# Designing a minibinder against Vps25

The target was vacuolar protein-sorting-associated protein 25 (Vps25) from leotiomyceta.

Target sequence: MADPTDQHSIERPTPAVAAGPRISSSEAEAQAQQTRIDTTSTSMAPPALASTSTPTPLSTAKSTTFTFPKSYDFPPFFTLQPTTQTRHAQLQKWSALTQRYCAHHRLWKLRLPDALATPLFHNAALNKKLSLRDARAVLDFMASREGGERAEWIAHGTAGVAHGKGTDHHLPSEAWIWWRRPEEWGALIAEWVENTGQRGVVLTLYELVEGQETEGQEFWGLDADVLRRGLGALVKKGRAQVFGGQEDQMGVKFF

Starting binder: MLPKEEQEKLAEELSAEVREIKRRHGGDKAEKGDFTSEELDEAVKEIKELVKKYSSLLSDEMQHRVWQAFLPPNGAKIWEKLDQ

Computed backbone of the complex, before any changes:
């Protein structure tokens, strides 16, 4: 799982499954995804914090470099090509970059307006950026079957609901970025539980994603909704059972 | 930034230079996009300098048009080589 493409990047020297690096990274994160989490680490019920917290590790990720690919330094990269074969190749590169960028910066989801101002979609050295239209096309491709379902648009409970008010266009503006899918996150957690001899032990969601024992694991700081989906996949397979009612007090036992 | 008609004229002149840069680095193969990685790097570097020199005079659209003179109709090979 490599990474390296070029600079301007992101910070967590994370594993890099596809995953996700530097340089303008701090600013980018502030603009791409940070809004909801860092500032609220304590305003919610405890552990529920794991919900959309950027893995606080944003600050720890600062010490590593995200390397952008050579394509990022090629100005035509920032305007999608019209021919089908060339456009497809270009979109695959944008998908790989987006996944690696988000994994490095631990950005579980992107909000398009914010992302357009980050180094992911804006190369300040070249003074080039994706248009909103092209950035949406990248995410649409990533979400498609052809794109490998590496993104998932977040519906805000409004499919068609505000039609009467004119803008029908409740197009989603926020998407999950799946450098690992939720079920893959669940599997990593289960593997850690097995490797540490904790099968059958009730662990809280907080212990899994914010605890000291897991601090070095890729899933540390995982978004709470992603975590719940990953654990849900395990429950469906009979590999885990969840307990309790409140998010921060939920426990899970792995089999 | 130049008036639109003058931008179009400049962009066409720059496009002709881009085609010459392309031929110079890739030779006969350039029309198919069959650059080596080194040829591609040098061509791109030269075109970047050319476009940068005139960037304050051209809209983003015209700058893109100039770059399109470098890309063959089937540009997938270029994308593959860029990240080598």
């Amino acid at each position: 799982m490599a990474d390296p493409t070029d600079q301007h990047s992101i910070e967590r020297p994370t594993p890099a499954v596809a995953a996700g690096p530097r340089i303008s990274s701090s600013e980018a994160e502030a603009q791409a995804q940070q809004t909801r989490i860092d500032t609220t680490s304590t305003s919610m019920a405890p552990p529920a914090l794991a919900s959309t917290s950027t893995p606080t590790p944003l600050s720890t990720a600062k010490s590593t470099t995200f390397t952008f690919p050579k394509s990022y330094d090629f100005p035509p990269f920032f305007t999608l090509q019209p021919t089908t074969q060339t456009r497809h190749a270009q979109l695959q590169k944008w998908s790989a970059l987006t996944q690696r960028y988000c994994a490095h910066h631990r950005l579980w989801k992107l909000r398009l307006p914010d992302a357009l101002a980050t180094p992911l979609f804006h190369n300040a050295a070249l003074n080039k950026k994706l248009s909103l239209r092209d950035a949406r096309a990248v995410l649409d491709f990533m979400a498609s079957r052809e794109g490998g379902e590496r993104a998932e648009w977040i519906a805000h409970g409004t499919a068609g609901v505000a039609h009467g008010k004119g803008t029908d266009h409740h197009l989603p503006s926020e998407a999950w970025i799946w450098w690992r899918r939720p079920e893959e996150w669940g599997a990593l957690i289960a593997e850690w539980v097995e490797n540490t001899g904790q099968r059958g032990v009730v662990l809280t969601l907080y212990e899994l994603v914010e605890g000291q024992e897991t601090e070095g694991q890729e899933f540390w700081g995982l978004d709470a909704d992603v975590l719940r989906r990953g654990l849900g996949a395990l429950v469906k397979k009979g590999r885990a059972q969840v307990f309790g009612g409140q998010e921060d007090q939920m426990g899970v036992k792995f089999f | 930034m130049l008036p639109k008609e003058e931008q179009e004229k400049l962009a066409e002149e720059l496009s002709a230079e881009v085609r010459e840069i392309k031929r110079r680095h890739g030779g006969d193969k350039a029309e198919k996009g069959d650059f080596t990685s080194e040829e591609l790097d040098e061509a791109v570097k030269e075109i970047k300098e050319l476009v940068k020199k005139y960037s304050s005079l051209l809209s983003d659209e015209m700058q893109h048009r100039v770059w399109q003179a470098f890309l063959p109709p089937n540009g997938a090979k270029i994308w593959e080589k860029l990240d080598q």

Every structure here was computed, and the effect of each change was inferred from those predictions rather than measured.

## The contacts around the target's Asp73 and Phe74

The first step tried Lys48→Leu in the binder's third helix, where the lysine hydrogen-bonded to the backbone of the target's Asp73. The change was predicted to be harmless but no help, so the starting design remained the running best. Leucine rested against the target's Pro75 instead, suggesting that a nonpolar contact could stand in for the hydrogen bond.

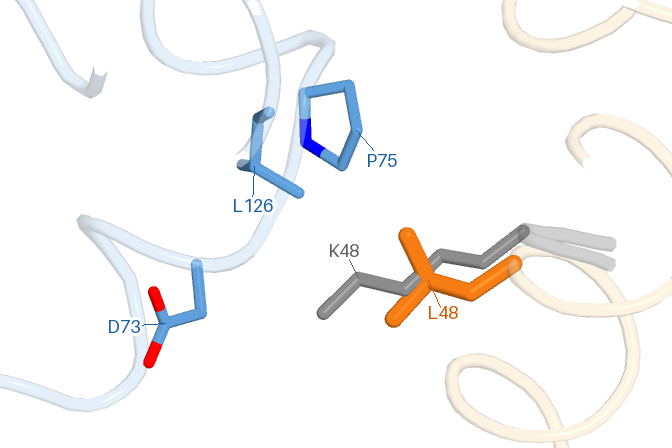
Lys48→Leu near the target's Asp73, Pro75 and Leu126, with the old side chain gray, the new one orange and target residues blue. In every panel, a dashed line is a polar contact in that particular model; only those that persist from model to model count as bonds in the text.

Next came Asn74→Phe, Ile78→Thr and Asp83→Ser together. The binder's Asn74 had grazed the target's Gln85 and Thr86, and its Ile78 lay against the target's Phe74. Its Asp83 hydrogen-bonded to the target's Lys70 and Ser71 and formed a salt bridge with Lys93. The variant ranked far worse and could not be placed reliably on the target. Losing both a hydrophobic contact and a charged anchor may explain this, though the changes could not be separated.

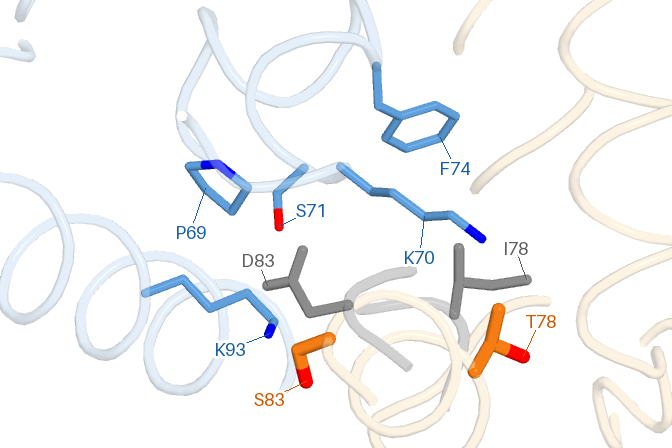
Asp83→Ser and Ile78→Thr, overlaid on the earlier design's pose, with the target's Pro69, Lys70, Ser71, Phe74 and Lys93.

Ile78→Ala then altered just the fifth-helix isoleucine that met the target's Phe74. This was predicted to be very harmful. Alanine made no lasting contact, and the binder's Leu71 and Trp79 both lost touch with the target's Pro76. Isoleucine's bulk probably supported the surrounding hydrophobic cluster.

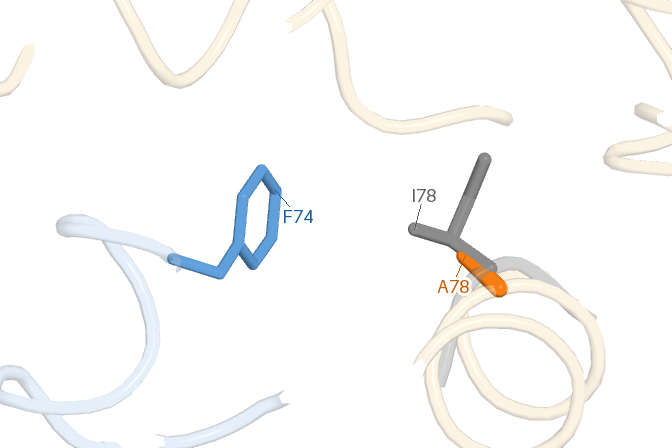
Ile78→Ala beside the target's Phe74.

The following step combined Phe70→Tyr, Asn74→His and Glu80→Met. The binder's Phe70 sat against the target's Phe74, while Asn74 and Glu80 only brushed the target, the latter at Lys93. The design ranked worse. Tyrosine scarcely reached the target's Phe74, histidine made no consistent contact, and methionine stayed peripheral. A hydroxyl may fit poorly in this nonpolar spot, but the other changes could have contributed.

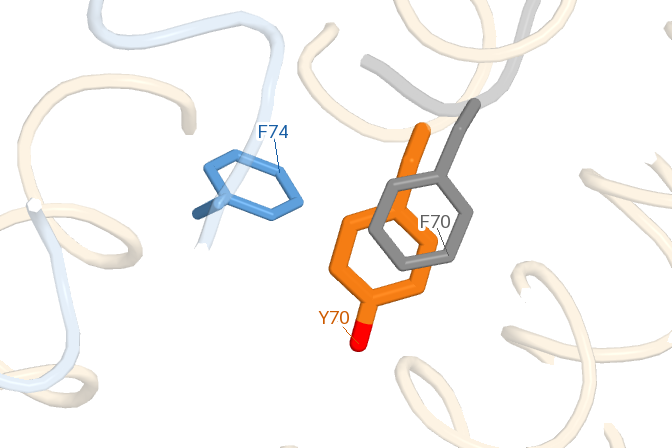
Phe70→Tyr beside the target's Phe74.

Trp67→His, Ile78→Phe and Glu80→Lys were tried next. The binder's Trp67 covered the target's Phe74, Pro75 and Pro76, with Ile78 also meeting Phe74 and Glu80 skimming Lys93. Together they were predicted to be very harmful. Histidine kept the prolines but lost the target's Phe74, which the new phenylalanine still touched, and lysine remained marginal. A smaller, more polar ring at 67 plausibly covered the patch less well, although crowding at 78 was also possible.

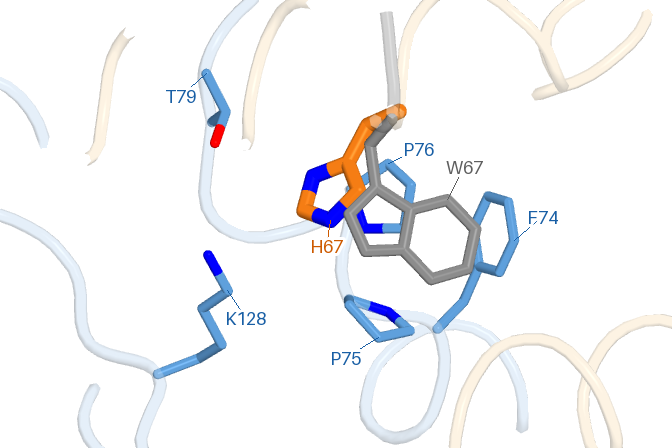
Trp67→His with the target's Phe74, Pro75, Pro76, Thr79 and Lys128.

Lys48→Pro returned to the lysine that bonded to the backbone of the target's Asp73. It ranked worse. Proline made no stable contact, and the binder's Val44 and Trp67 came away from the target's Phe74 as Ile47 moved in. Since leucine had been tolerated, the likely cause was distortion of the helix by proline, which lacks a backbone amide hydrogen.

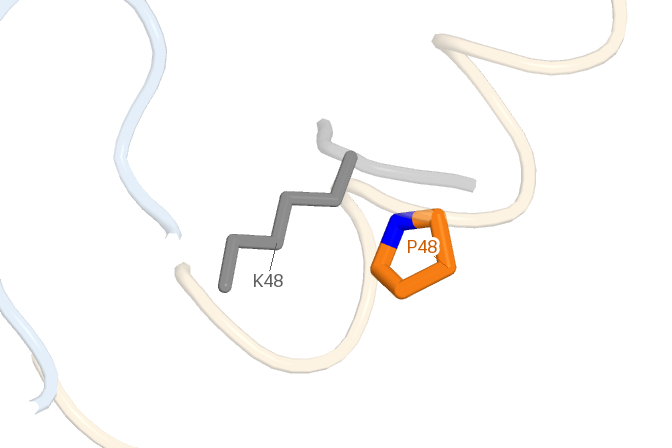
Lys48→Pro, with the earlier binder overlaid on the new pose.

## The fourth helix and its surroundings

One step brought together Glu38→Lys, His64→Asp and Pro72→Gln. Of the old residues, only His64 was in regular contact with the target, at Thr79. The trio was predicted to be helpful and became the running best, carrying all three changes forward.

Asp64 kept that contact and added a hydrogen bond to the target's Thr79. Nearby, the binder's Asp60 formed a salt bridge with the target's Lys128, and its Gln68 reached the target's Pro82. A carboxylate may suit a site offering a hydroxyl and a nearby positive charge. Lys38 and Gln72 stayed clear of the target, but they could have helped through the binder's own fold.

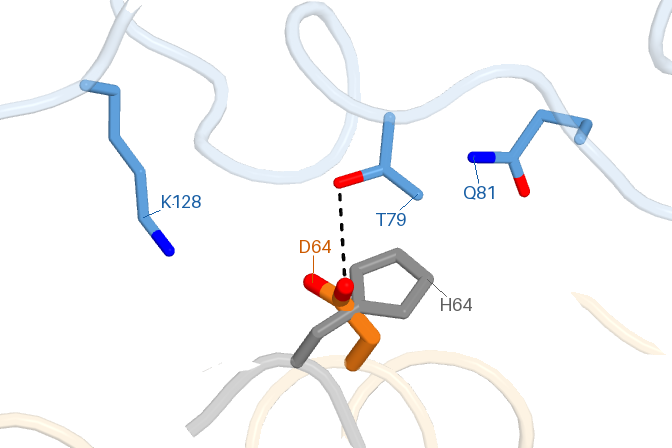
His64→Asp with the target's Thr79, Gln81 and Lys128.

Gln68→Leu, Leu71→Val and Ala76→Gln followed. On the target, Gln68 had hydrogen-bonded to Gln81 and touched Pro82, Leu71 had met Phe74 and Pro76, and Ala76 had rested on Gln85. This combination ranked worse. Leu68 could not make the hydrogen bond, Val71 kept both partners, and Gln76 extended to the target's Ala89. The lost polar bond or valine's shorter reach may have outweighed the added contact.

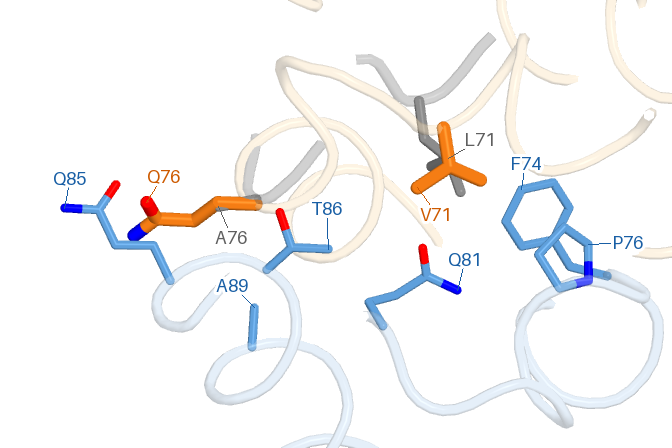
Leu71→Val and Ala76→Gln with the target's Phe74, Pro76, Gln81, Gln85, Thr86 and Ala89.

Phe70→Met replaced a binder ring that leaned on the target's Phe74. The prediction marked it as harmful. Methionine still reached that residue, but the binder's Asp64 left the target's Thr79 for Lys128. A flexible chain probably held the fourth helix in place less well than phenylalanine did.

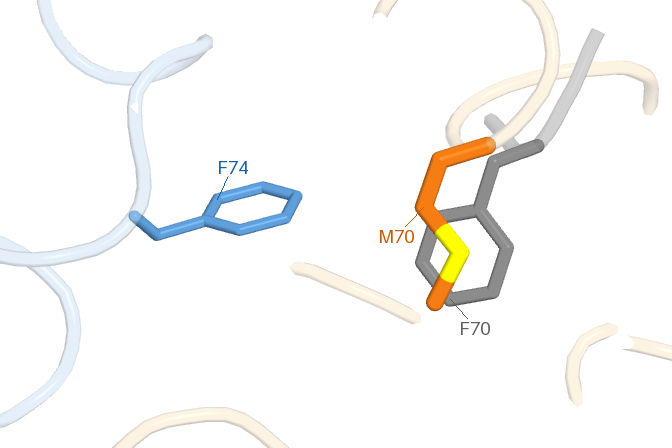
Phe70→Met beside the target's Phe74.

Then came Lys48→Met, Phe70→His and Glu80→Ala. Lys48 had engaged the target's Asp73 and Pro75, Phe70 its Phe74, and Glu80 just the edge of its Lys93. The result ranked far worse. Met48 shifted onto the target's Phe74, from which the binder's His70, Val44 and Trp67 all withdrew, while Ala80 stayed marginal. The binder's Asp41 also lost its salt bridge to the target's Lys70. Polar histidine in the hydrophobic cluster was a plausible cause, though not an isolated one.

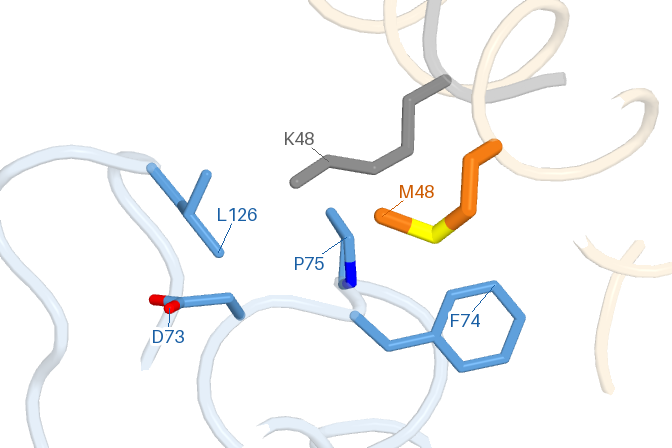
Lys48→Met with the target's Asp73, Phe74, Pro75 and Leu126.

## The binder's outer surface and fifth helix

Glu20→Lys, Glu31→Met and Arg65→Lys altered residues in the binder's first, second and fourth helices, none of which persistently touched the target. The ranking hardly moved, and the running best stood. The replacements also stayed out of the interface. The salt bridge from the binder's Asp60 to the target's Lys128 disappeared, suggesting that it mattered little.

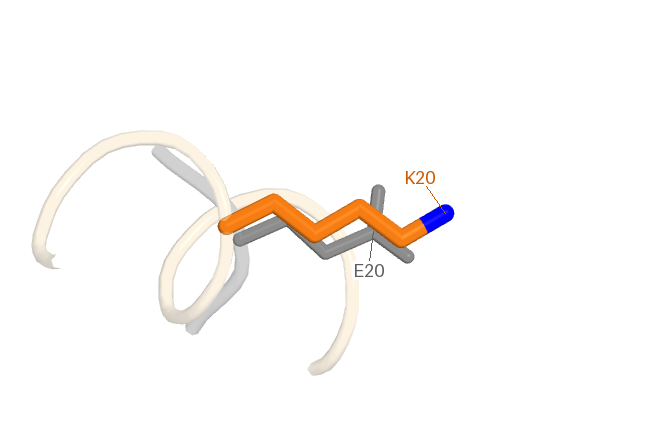
Glu20→Lys on the binder.

Trp79→Phe changed a broadly connected residue in the binder's fifth helix. The tryptophan touched the target's Phe74, Pro76, Phe77, Gln81, Thr86, Ala89 and Gln90, and had a backbone-mediated hydrogen bond with Lys93. The variant ranked better and became the running best. Phenylalanine gave up the target's Pro76 and Lys93 and kept the rest. The smaller ring may have sat more comfortably in the pocket, but the contacts alone did not explain the gain.

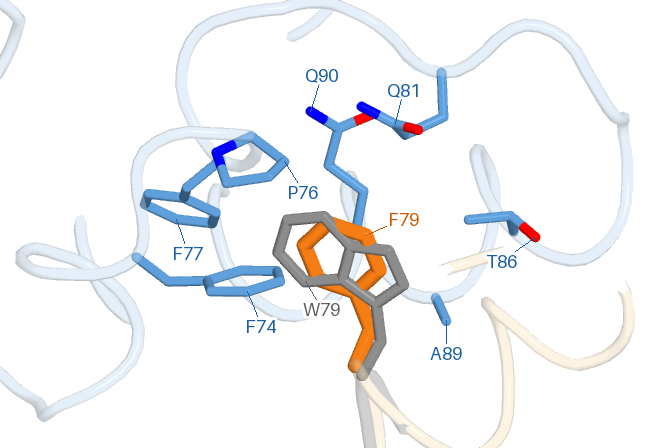
Trp79→Phe with the target's Phe74, Pro76, Phe77, Gln81, Thr86, Ala89 and Gln90.

## The rim and the hydrophobic center

Gln63→Ser shortened a fourth-helix side chain that just brushed the target's Lys128. It was predicted to be neutral and was not kept. Serine fell short of the target, so the original contact had probably contributed little.

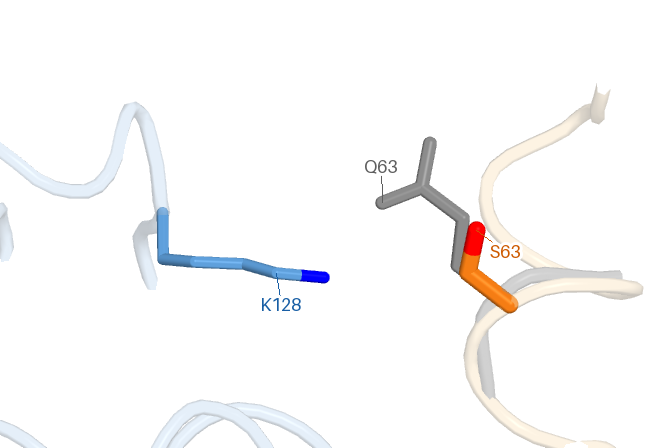
Gln63→Ser near the target's Lys128.

Lys48→Met was then tried alone, at the lysine contacting the target's Asp73 and Pro75. It ranked about level with the running best, which stayed in place. Like leucine, methionine touched the target's Pro75 without making the hydrogen bond. This suggested that the earlier drop involving Met48 owed more to its companion changes, although the binder had since acquired Phe79.

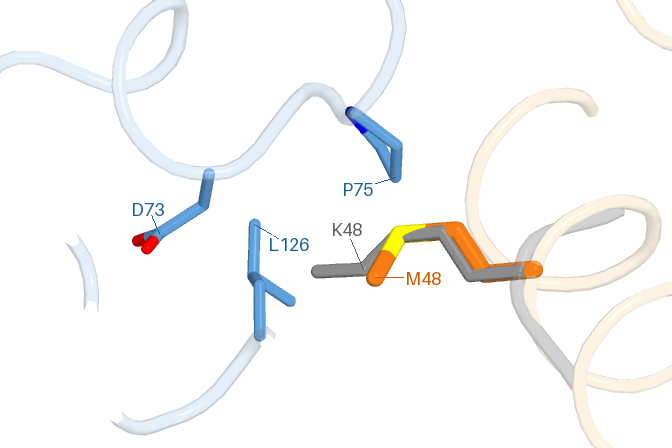
Lys48→Met with the target's Asp73, Pro75 and Leu126.

Another step joined Phe70→Glu, Phe79→Gln and Gln84→Arg. Both binder phenylalanines met the target's Phe74, with Phe79 also filling the pocket by Phe77 and Ala89, while Gln84 grazed the target's Lys70. The set was predicted to be very harmful. Glu70 and Arg84 found no lasting partner. Gln79 touched the target's Phe77 and hydrogen-bonded to its Ser71, but lost the rest of the pocket. Polar groups probably could not replace the buried aromatic surface.

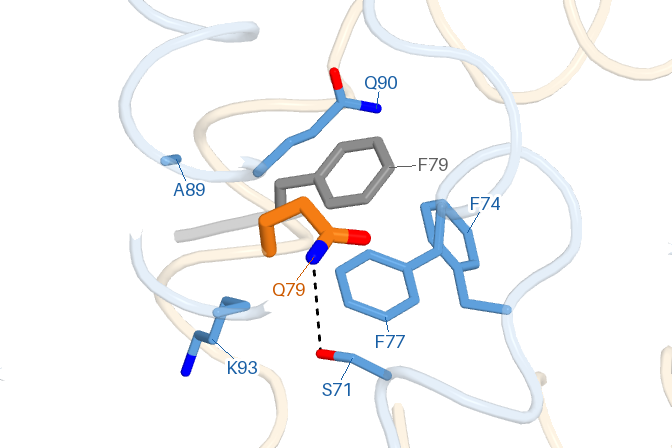
Phe79→Gln, with the earlier binder overlaid on the new pose, and the target's Ser71, Phe74, Phe77, Ala89, Gln90 and Lys93.

Lys22→Arg, Asp28→Glu and Val44→Thr were also tried together. The first two positions lay outside the interface, while Val44 touched the target's Phe74. The ranking was essentially unchanged, and the changes were dropped. Arg22 and Glu28 stayed away from the target, and threonine, similar in shape to valine, kept its contact. The binder's Asp64 lost the target's Thr79 with no evident cost, a caution against crediting that hydrogen bond too heavily.

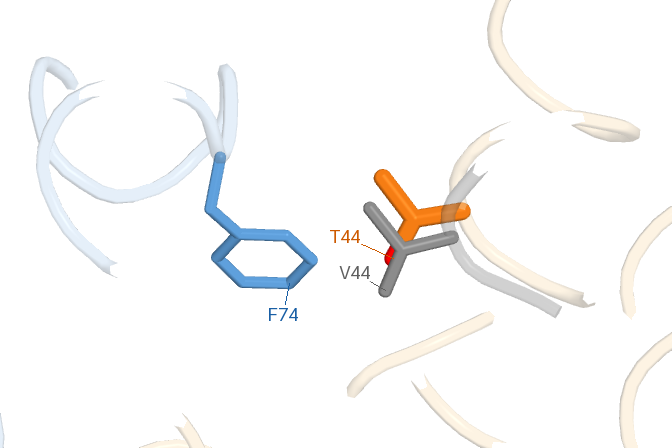
Val44→Thr beside the target's Phe74.

## What this target wants

The best design carried Glu38→Lys, His64→Asp, Pro72→Gln and Trp79→Phe. It ranked far better than the start, with a confidently predicted interface.

Final binder: MLPKEEQEKLAEELSAEVREIKRRHGGDKAEKGDFTSKELDEAVKEIKELVKKYSSLLSDEMQDRVWQAFLQPNGAKIFEKLDQ

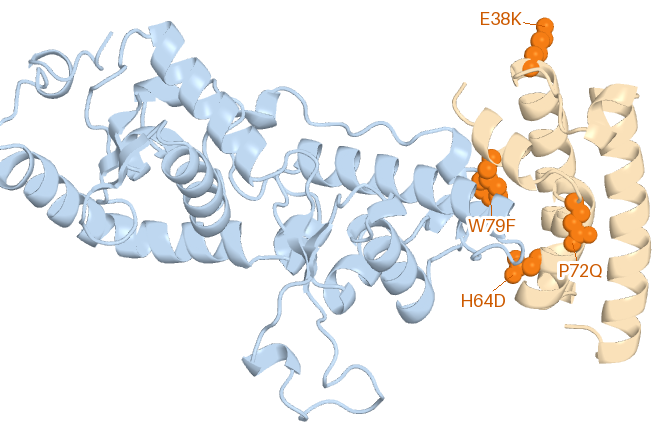
The final complex, with the target pale blue, the binder pale orange and side chains that differ from the start as orange spheres.

Above all, the predictions favor a hydrophobic cradle for the target's Phe74 and its neighboring prolines, built from the binder's Val44, Trp67, Phe70, Leu71, Phe79 and Leu82. Binder position 70 did best with phenylalanine, and position 79 preferred it to tryptophan. Isoleucine at 78 mattered greatly, even though its direct contact came and went between models.

Around that center, the favored design placed polar partners. The binder's Asp41 paired with the target's Lys70, Asp64 with Thr79, Gln68 with Gln81, and Asp83 with Lys70, Ser71 and Lys93. None of these was tested alone. There was more freedom at binder position 48, which accepted lysine, leucine or methionine, and at 44 and 63, which accepted threonine and serine respectively.

The predictions argue against shrinking the binder's Ile78 to alanine or putting proline in its helix at 48. They also disfavor polar replacements for its aromatic residues at 67, 70 and 79, although that evidence came from combined changes.